# A nanobody against a DUF3310 domain-containing protein

The surface this nanobody covers on its target, a DUF3310 domain-containing protein, is mostly helical, with a nonpolar patch of phenylalanine, alanine and leucine bordered by charged side chains.

Target sequence: MSALETQEGGSHYKDLKIQPIEFIHANGIPFAEGSVIKYVTRWRNKNGVADLKKARHFIDLLIELEEKAHG

Starting nanobody: QVQLQESGGGLVQPGGSLRLSCAASGFTISDSALSWVRQAPGEGREWVSSIAYKRSKKYYADSVKGRFTIARDNVKNTLYLLMDSLKSDDTAVYYCARFVLEEGELQESWGQGTQVTVSS

Computed backbone of the complex, before any changes:
Amino acid sequence: MSALETQEGGSHYKDLKIQPIEFIHANGIPFAEGSVIKYVTRWRNKNGVADLKKARHFIDLLIELEEKAHG
Amino acid sequence: QVQLQESGGGLVQPGGSLRLSCAASGFTISDSALSWVRQAPGEGREWVSSIAYKRSKKYYADSVKGRFTIARDNVKNTLYLLMDSLKSDDTAVYYCARFVLEEGELQESWGQGTQVTVSS
């Protein structure tokens, strides 16, 4: 992890064994899916239910996109 | 080819207002799901607002609800974010983004961003 590790983007996750941004970046996970992972892993230690609502939004977005593509 | 270009950022005092624009080309915004995402210095990108392709349903993060309004102008093929009652915590680069599934792959298109700075 290069620039993202130095931007303090990972500092609010430092208690985790594997930082979510490390997992997301290493696997090339797109922003929408990565946002679900980010918000679900941090909510208890950051914005609480507000972060769960953000994760829910991105889950709903992904479902909507899938339904459009196959609908 | 899909392109997004943000504009309308600037320096504004707390309590002030700005309107951000995101000019779109290569696709029709009336049938598209679009989002505003912002990135404050030293932070990751944070979701702000979305507008759905069906029925133009609008979604907002709790931190901006009641202060920001997402809208689109189908004639100009442009997405807007109307920002009122701005606070220092709103200081960020604001990006517009389009997400689409094509051939089983999630494709993401981003603009270059526009800086919004809220300071006294």
């Amino acid at each position: 992890m290069s620039a993202l590790e130095t931007q303090e983007g990972g500092s609010h996750y430092k208690d985790l064994k594997i930082q979510p941004i490390e997992f997301i970046h290493a696997n090339g996970i797109p922003f929408a899916e990565g946002s679900v992972i980010k918000y679900v892993t941090r909510w208890r230690n950051k914005n609480g239910v507000a972060d769960l609502k953000k994760a829910r939004h991105f889950i709903d977005l992904l479902i909507e996109l899938e339904e459009k593509a196959h609908g | 080819q899909v392109q997004l270009q943000e504009s309308g950022g600037g320096l504004v005092q707390p309590g002030g207002s700005l309107r951000l624009s995101c000019a779109a080309s290569g696709f029709t915004i009336s049938d598209s799901a679009l989002s505003w995402v912002r990135q404050a210095p030293g932070e990751g990108r944070e979701w702000v607002s979305s507008i759905a392709y069906k029925r133009s349903k609008k979604y907002y993060a709790d931190s901006v609800k009641g202060r920001f309004t997402i809208a689109r102008d189908n004639v100009k093929n442009t997405l807007y974010l109307l920002m009122d009652s701005l606070k220092s915590d709103d200081t960020a680069v604001y990006y517009c983004a389009r997400f689409v599934l094509e051939e089983g792959e999630l494709q993401e298109s981003w603009g270059q961003g526009t800086q919004v700075t809220v300071s006294s």

Residues are numbered sequentially along each chain, not by an antibody scheme. All structures and binding changes here come from a computer model's assessment of each variant's interface, not from measurement.

At the start, the nanobody's framework residues Val37, Arg45 and Trp110 gather around target Phe31, while its Glu46 and Asp62 pair with basic side chains. Of the three binding loops, CDR1 reaches target Lys68, CDR2 follows the helix carrying target His57 and Glu64, and CDR3 spans from that helix to target Pro30. Each mutant is built from the working design, the best so far, and compared with it.

## CDR3 and the nonpolar patch

What does reversing a CDR3 charge with E105R do? It is predicted to stabilize the complex, and Arg105 enters the working design. Neither the glutamate nor the arginine holds a steady contact with the target, so the contacts do not explain the gain.

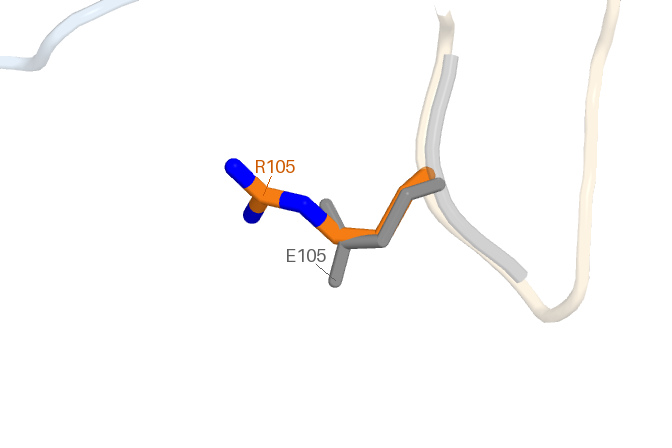
E105R, with the old side chain gray and the new one orange; target residues, blue in these close-ups, are too distant to be drawn here. Each close-up shows one of several predicted models, with close polar atoms joined by dashes; a bond that most other predictions lack is treated as absent in the text.

Can methionine replace the CDR3 phenylalanine, as in F99M? Predicted affinity is lower, so Phe99 stays. Its ring lies against target Phe31, Ala32 and Leu61, bridging two helices, whereas methionine keeps only Ala32. Both side chains are nonpolar, but a thin, flexible one probably fills this space less well than a broad ring.

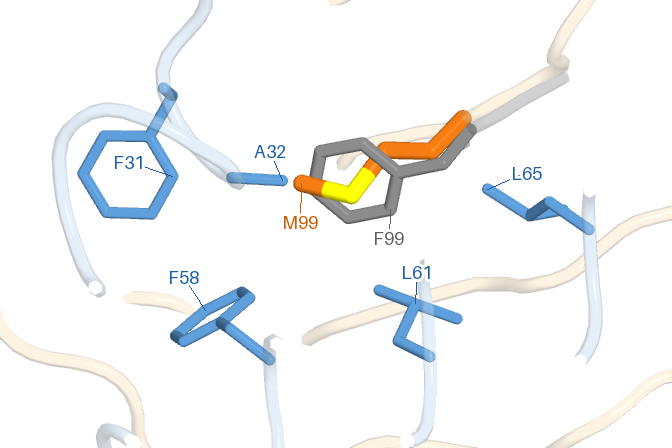
F99M beside target Phe31, Ala32, Phe58, Leu61 and Leu65.

How does F99V, a small branched side chain at the same position, fare? It is a far poorer predicted binder and is dropped. The model cannot place this mutant reliably, so there are no new contacts to read. Valine may be unable to span the gap between target Phe31 and Leu61 as the ring does.

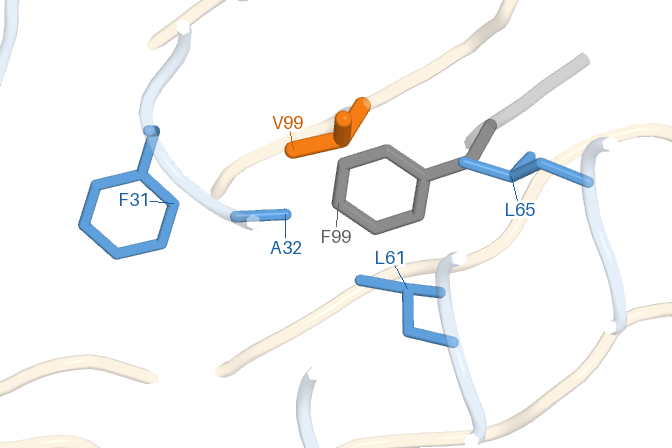
F99V with target Phe31, Ala32, Leu61 and Leu65.

What happens when L101K puts a positive charge further along CDR3? The mutation is predicted to destabilize the complex and is not kept. Binder Leu101 rests against target Leu65 and Glu66. Lysine forms a salt bridge with Glu66 but leaves Leu65, and binder Glu108 loses its hydrogen bond to the backbone of target Ala32. The new charge pair apparently does not repay the lost nonpolar contact.

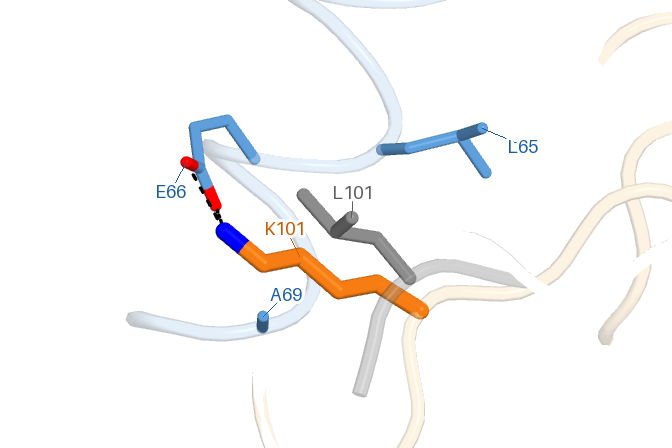
L101K near target Leu65, Glu66 and Ala69.

## CDR2 and CDR3 along the target's last helix

What comes of pairing A52K in CDR2 with V100M in CDR3? Predicted affinity falls, and neither is carried forward. Binder Ala52 only grazes target Glu64, while lysine lies against it and forms a salt bridge. Binder residue 100 merely brushes target Leu65 in either form, and binder Leu106 gains contact with target Leu62. These added contacts do not account for the decline, and neither mutation can be blamed alone.

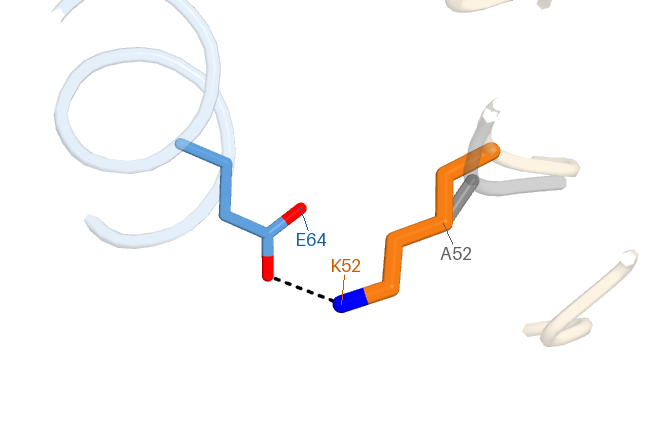
A52K next to target Glu64.

How does CDR3 respond to isoleucine in place of its ring, F99I? The mutant is a poorer predicted binder, leaving the working design unchanged. Like methionine, isoleucine retains target Ala32 but loses Phe31 and Leu61. Elsewhere, binder Leu106 picks up target Leu62, and binder Glu46 loses its salt bridge to target Lys38. Nonpolar character alone seems insufficient at position 99.

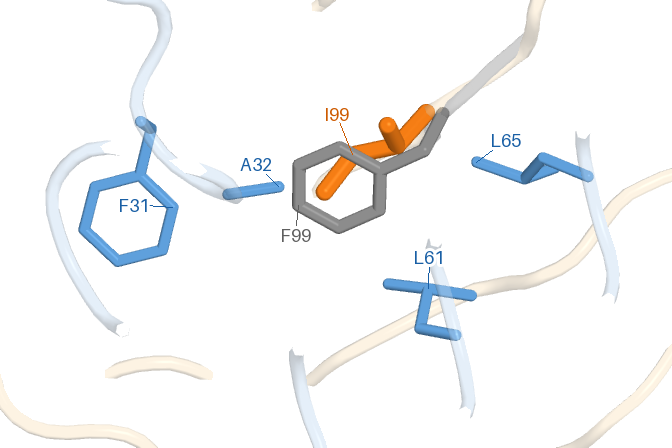
F99I among target Phe31, Ala32, Leu61 and Leu65.

What if CDR3 takes F99S and L106I together? The pair is predicted to destabilize the complex and is set aside. Serine only skims target Leu61 and Leu65. Isoleucine keeps target Pro30 and trades Glu33 for Leu62. Binder Tyr59 gains a hydrogen bond to target Glu64, while binder Glu46 again parts from target Lys38. The missing ring is a likely cause, though this mutant suffers less than F99V, so size at position 99 cannot be the whole explanation.

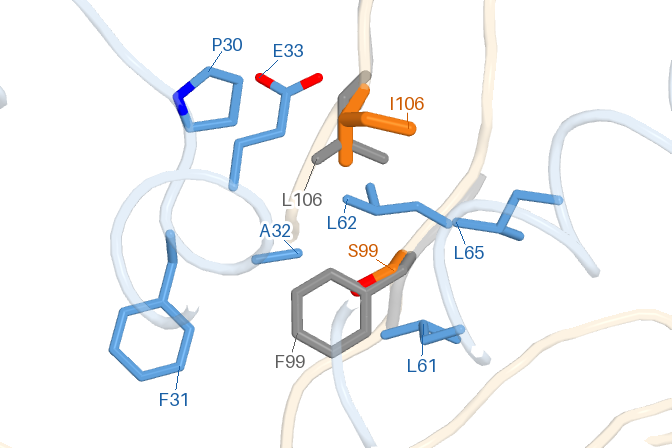
F99S and L106I with target Pro30 through Glu33, Leu61, Leu62 and Leu65.

What is the effect of S50R, a long, charged side chain at the start of CDR2? Predicted affinity is much lower, and Ser50 is retained. The serine hydrogen-bonds to target His57. Arginine does too, while also leaning on target His57 and Leu61 and forming a salt bridge with Glu64. The richer contacts do not explain the loss; one possibility is that so large a residue fits here only with strain.

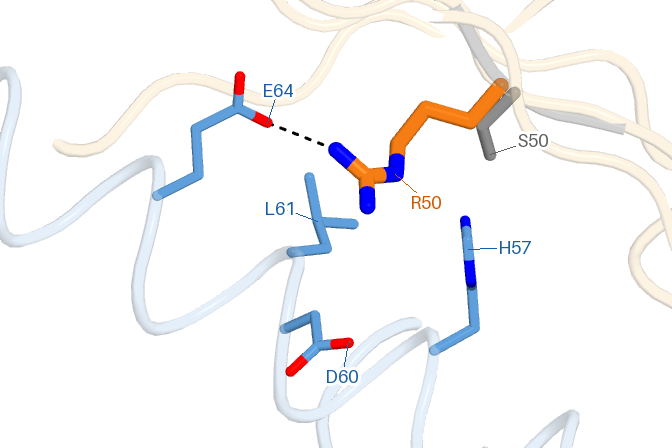
S50R beside target His57, Asp60, Leu61 and Glu64.

## The borders and center of the patch

How does E108L, a nonpolar replacement near the end of CDR3, turn out? It is predicted to destabilize the complex severely and is discarded. Binder Glu108 sits against target Pro30 and Phe31 and hydrogen-bonds to the backbone of Phe31 and Ala32. The mutant yields no dependable structure of the complex. Backbone NH groups at the start of a helix are good partners for a carboxylate, and leucine's inability to bond with them is a plausible cause.

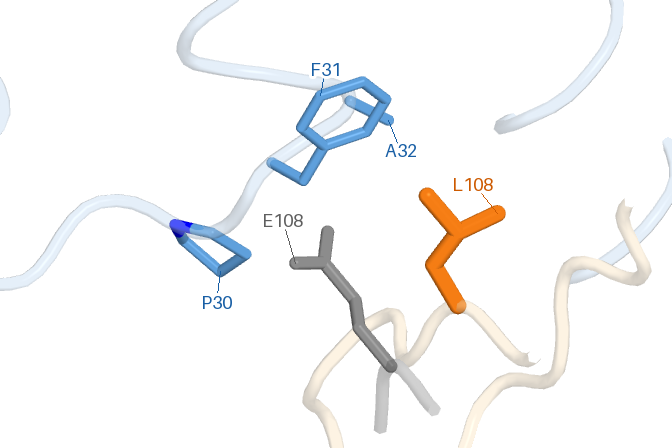
E108L with target Pro30, Phe31 and Ala32.

What do A52L in CDR2 and L101M in CDR3 do together? They give a better predicted binder, and both join the working design. Where alanine hardly reaches target Glu64, leucine meets target Leu61. Methionine keeps target Leu65 and exchanges Glu66 for Ala69. Binder Phe99 also gains target Leu65, although binder Asp31 loses its backbone hydrogen bond to target Lys68. Fuller cover of the helix's nonpolar face may explain the gain, but the credit cannot be divided between the mutations.

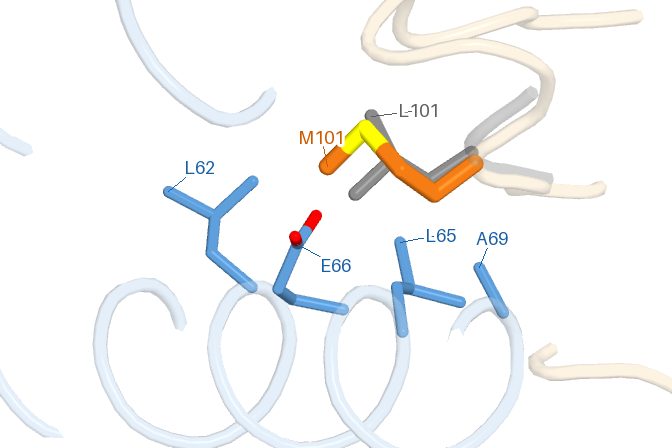
L101M alongside target Leu62, Leu65, Glu66 and Ala69.

Does enlarging a CDR2 aromatic with Y53W matter? Predicted affinity is about the same, so Tyr53 stays. In the working design the tyrosine contacts target Lys68. Tryptophan adds target Glu64 and Leu65, hydrogen-bonding to the former, and binder Asp31 forms a salt bridge with target Lys68. More contact at this edge brings no clear benefit.

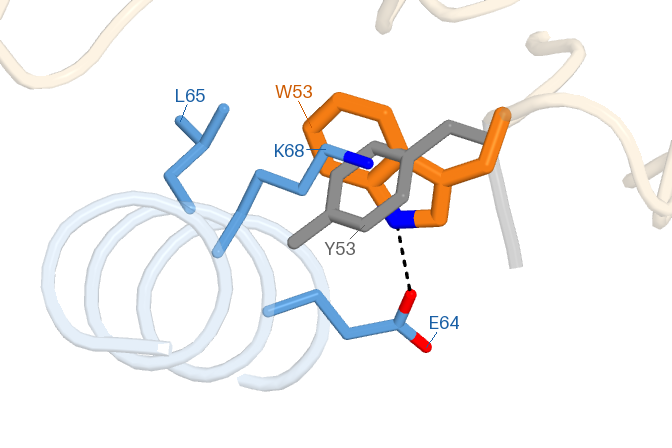
Y53W near target Glu64, Leu65 and Lys68.

What follows when S50V makes the CDR2 serine nonpolar? The result is a much poorer predicted binder, which is not kept. Valine has no hydroxyl to hydrogen-bond with target His57, and the model finds no trustworthy placement for the mutant. Taken with S50R, this suggests that the position needs a side chain both small and polar.

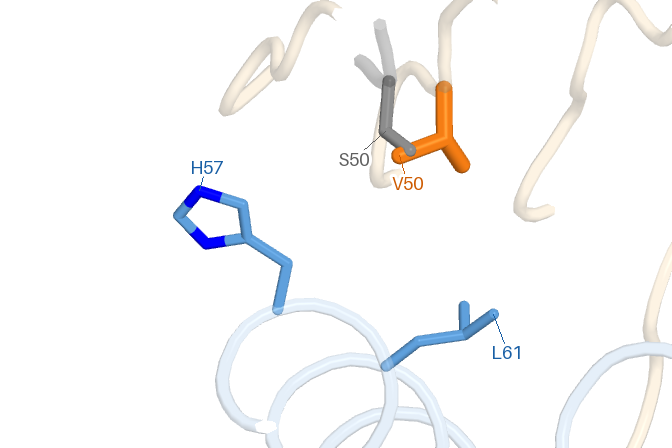
S50V beside target His57 and Leu61.

Where does combining Y53A in CDR2 with F99M in CDR3 lead? Predicted affinity drops sharply, and both aromatics stay. Alanine keeps only a glancing contact with target Lys68, and methionine holds target Ala32 while giving up Phe31, Leu61 and Leu65. Binder Leu52 also loses target Leu61, though binder Asp31 regains its backbone hydrogen bond to target Lys68. The loss exceeds that of F99M alone, but the working design has changed since then, so Y53A need not be the reason.

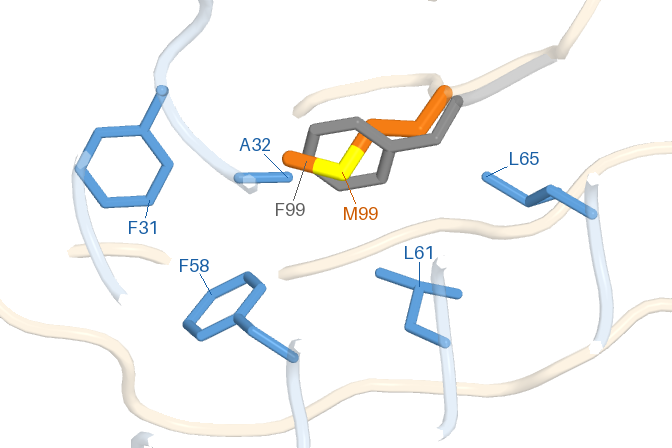
F99M in the double mutant, with target Phe31, Ala32, Phe58, Leu61 and Leu65.

## From the Pro30 side of the target to the Leu61 side

What does shrinking a CDR3 leucine to serine, L106S, do? It is predicted to stabilize the complex and is carried forward. Leucine lies against target Pro30 and Glu33, whereas serine hydrogen-bonds to Glu33. A small hydroxyl probably suits that acidic neighbor better than a hydrocarbon does.

Shifts elsewhere may contribute. Binder Arg105 now hydrogen-bonds to the backbone of target Gly28, binder Met101 reaches target Glu66, and binder Asp31 forms a salt bridge with target Lys68. Binder Glu108 gives up target Pro30 and its bond to the Ala32 backbone, so those particular contacts appear dispensable.

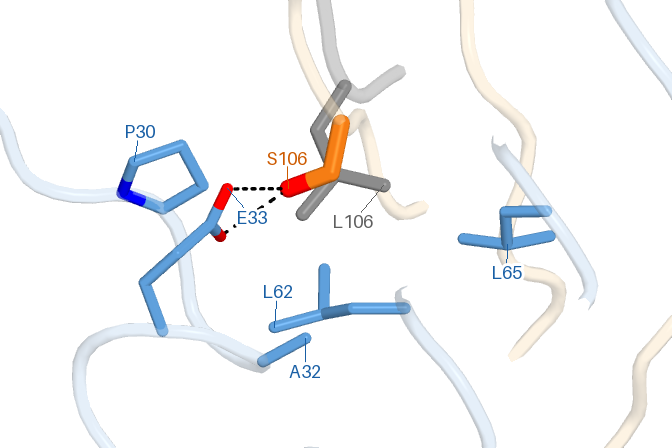
L106S with target Pro30, Ala32, Glu33, Leu62 and Leu65.

How do the CDR3 mutations F99V and R105I fare as a pair? They make a far poorer predicted binder, and neither is adopted. Valine touches target Leu61 and Leu65 but not Phe31 or Ala32, and isoleucine loses the arginine's hold on target Gly28 and Pro30. Binder Arg45 also leaves target Phe31, binder Met101 leaves target Ala69, and binder Trp47 loses its hydrogen bond to target His57. Since F99V is already very costly on its own, the share due to R105I is unknown.

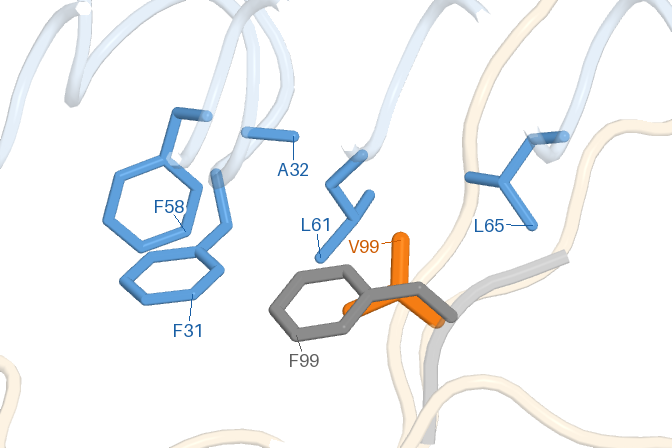
F99V in the double mutant, among target Phe31, Ala32, Phe58, Leu61 and Leu65.

What about S106N, which swaps the CDR3 hydroxyl for an amide? Predicted affinity is lower, and Ser106 remains. Asparagine preserves the hydrogen bond to target Glu33 and adds contact with target Pro30, but binder Met101 loses target Glu66. Because serine outperforms both leucine and asparagine, small size seems to matter here alongside hydrogen bonding.

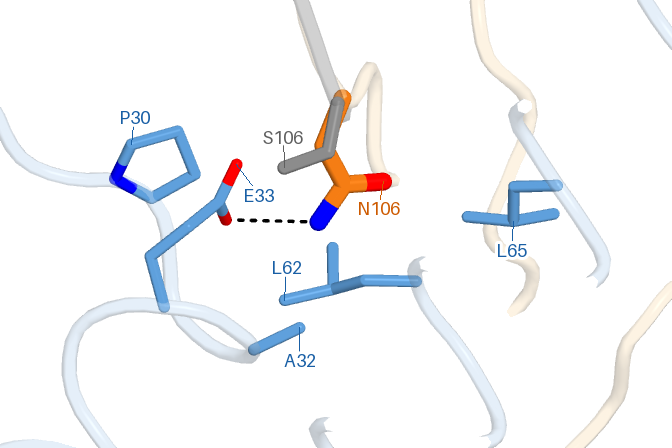
S106N near target Pro30, Ala32, Glu33, Leu62 and Leu65.

What changes when L52F places a ring in CDR2? Predicted affinity is essentially unchanged, so the working design keeps Leu52. The leucine by now touches target Leu61 and Glu64. Phenylalanine adds target His57, but binder Phe99 loses target Ala32, and the gain and loss may offset each other.

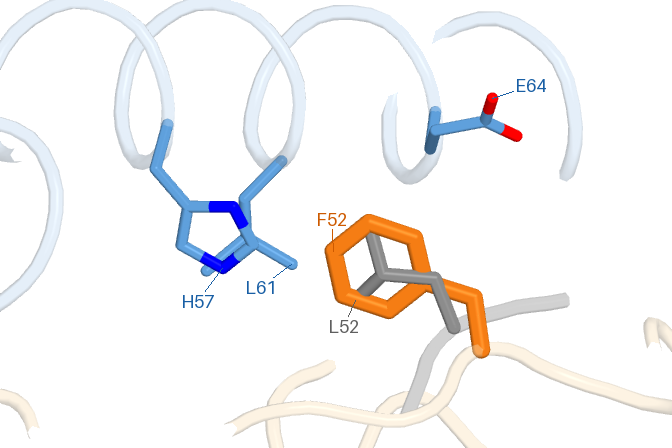
L52F beside target His57, Leu61 and Glu64.

## The whole interface

The best design carries A52L, L101M, E105R and L106S. It is a far better predicted binder than the starting nanobody, and its interface is modelled with confidence.

Final sequence: QVQLQESGGGLVQPGGSLRLSCAASGFTISDSALSWVRQAPGEGREWVSSILYKRSKKYYADSVKGRFTIARDNVKNTLYLLMDSLKSDDTAVYYCARFVMEEGRSQESWGQGTQVTVSS

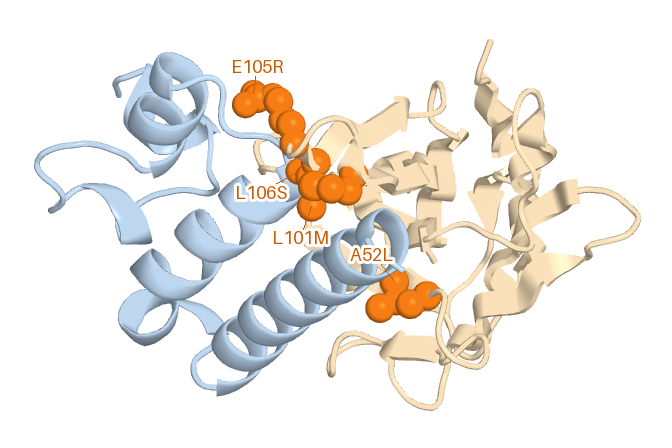
The final complex, with the target pale blue, the binder pale orange and the side chains that differ from the start as orange spheres.

The predictions favor a binder with phenylalanine at position 99, joining target Phe31 and Ala32 to Leu61 and Leu65. Every mutant lacking that ring fares worse, although no other aromatic is tested. They also favor specific polar partners around it: binder Ser50 for target His57, binder Glu108 for the backbone of target Phe31, and a small serine at binder position 106 for target Glu33. At binder position 105, arginine is preferred to glutamate.

Along the target's last helix, the nonpolar binder pair Leu52 and Met101 is favored, while larger rings at binder position 52 or 53 are tolerated without gain. The framework supplies much of the remaining interface, with Val37, Arg45 and Trp110 around target Phe31, Trp47 against target Lys54, His57 and Phe58, and acidic residues facing the target's basic ones. No mutant tests those framework positions.

The predictions argue against removing the ring at binder position 99, putting a bulky or nonpolar residue at 50, replacing the carboxylate at 108 with a hydrocarbon, or trading nonpolar contact at 101 for a salt bridge. On this surface they favor side chains whose shape and polarity match their neighbors over those that simply add contacts.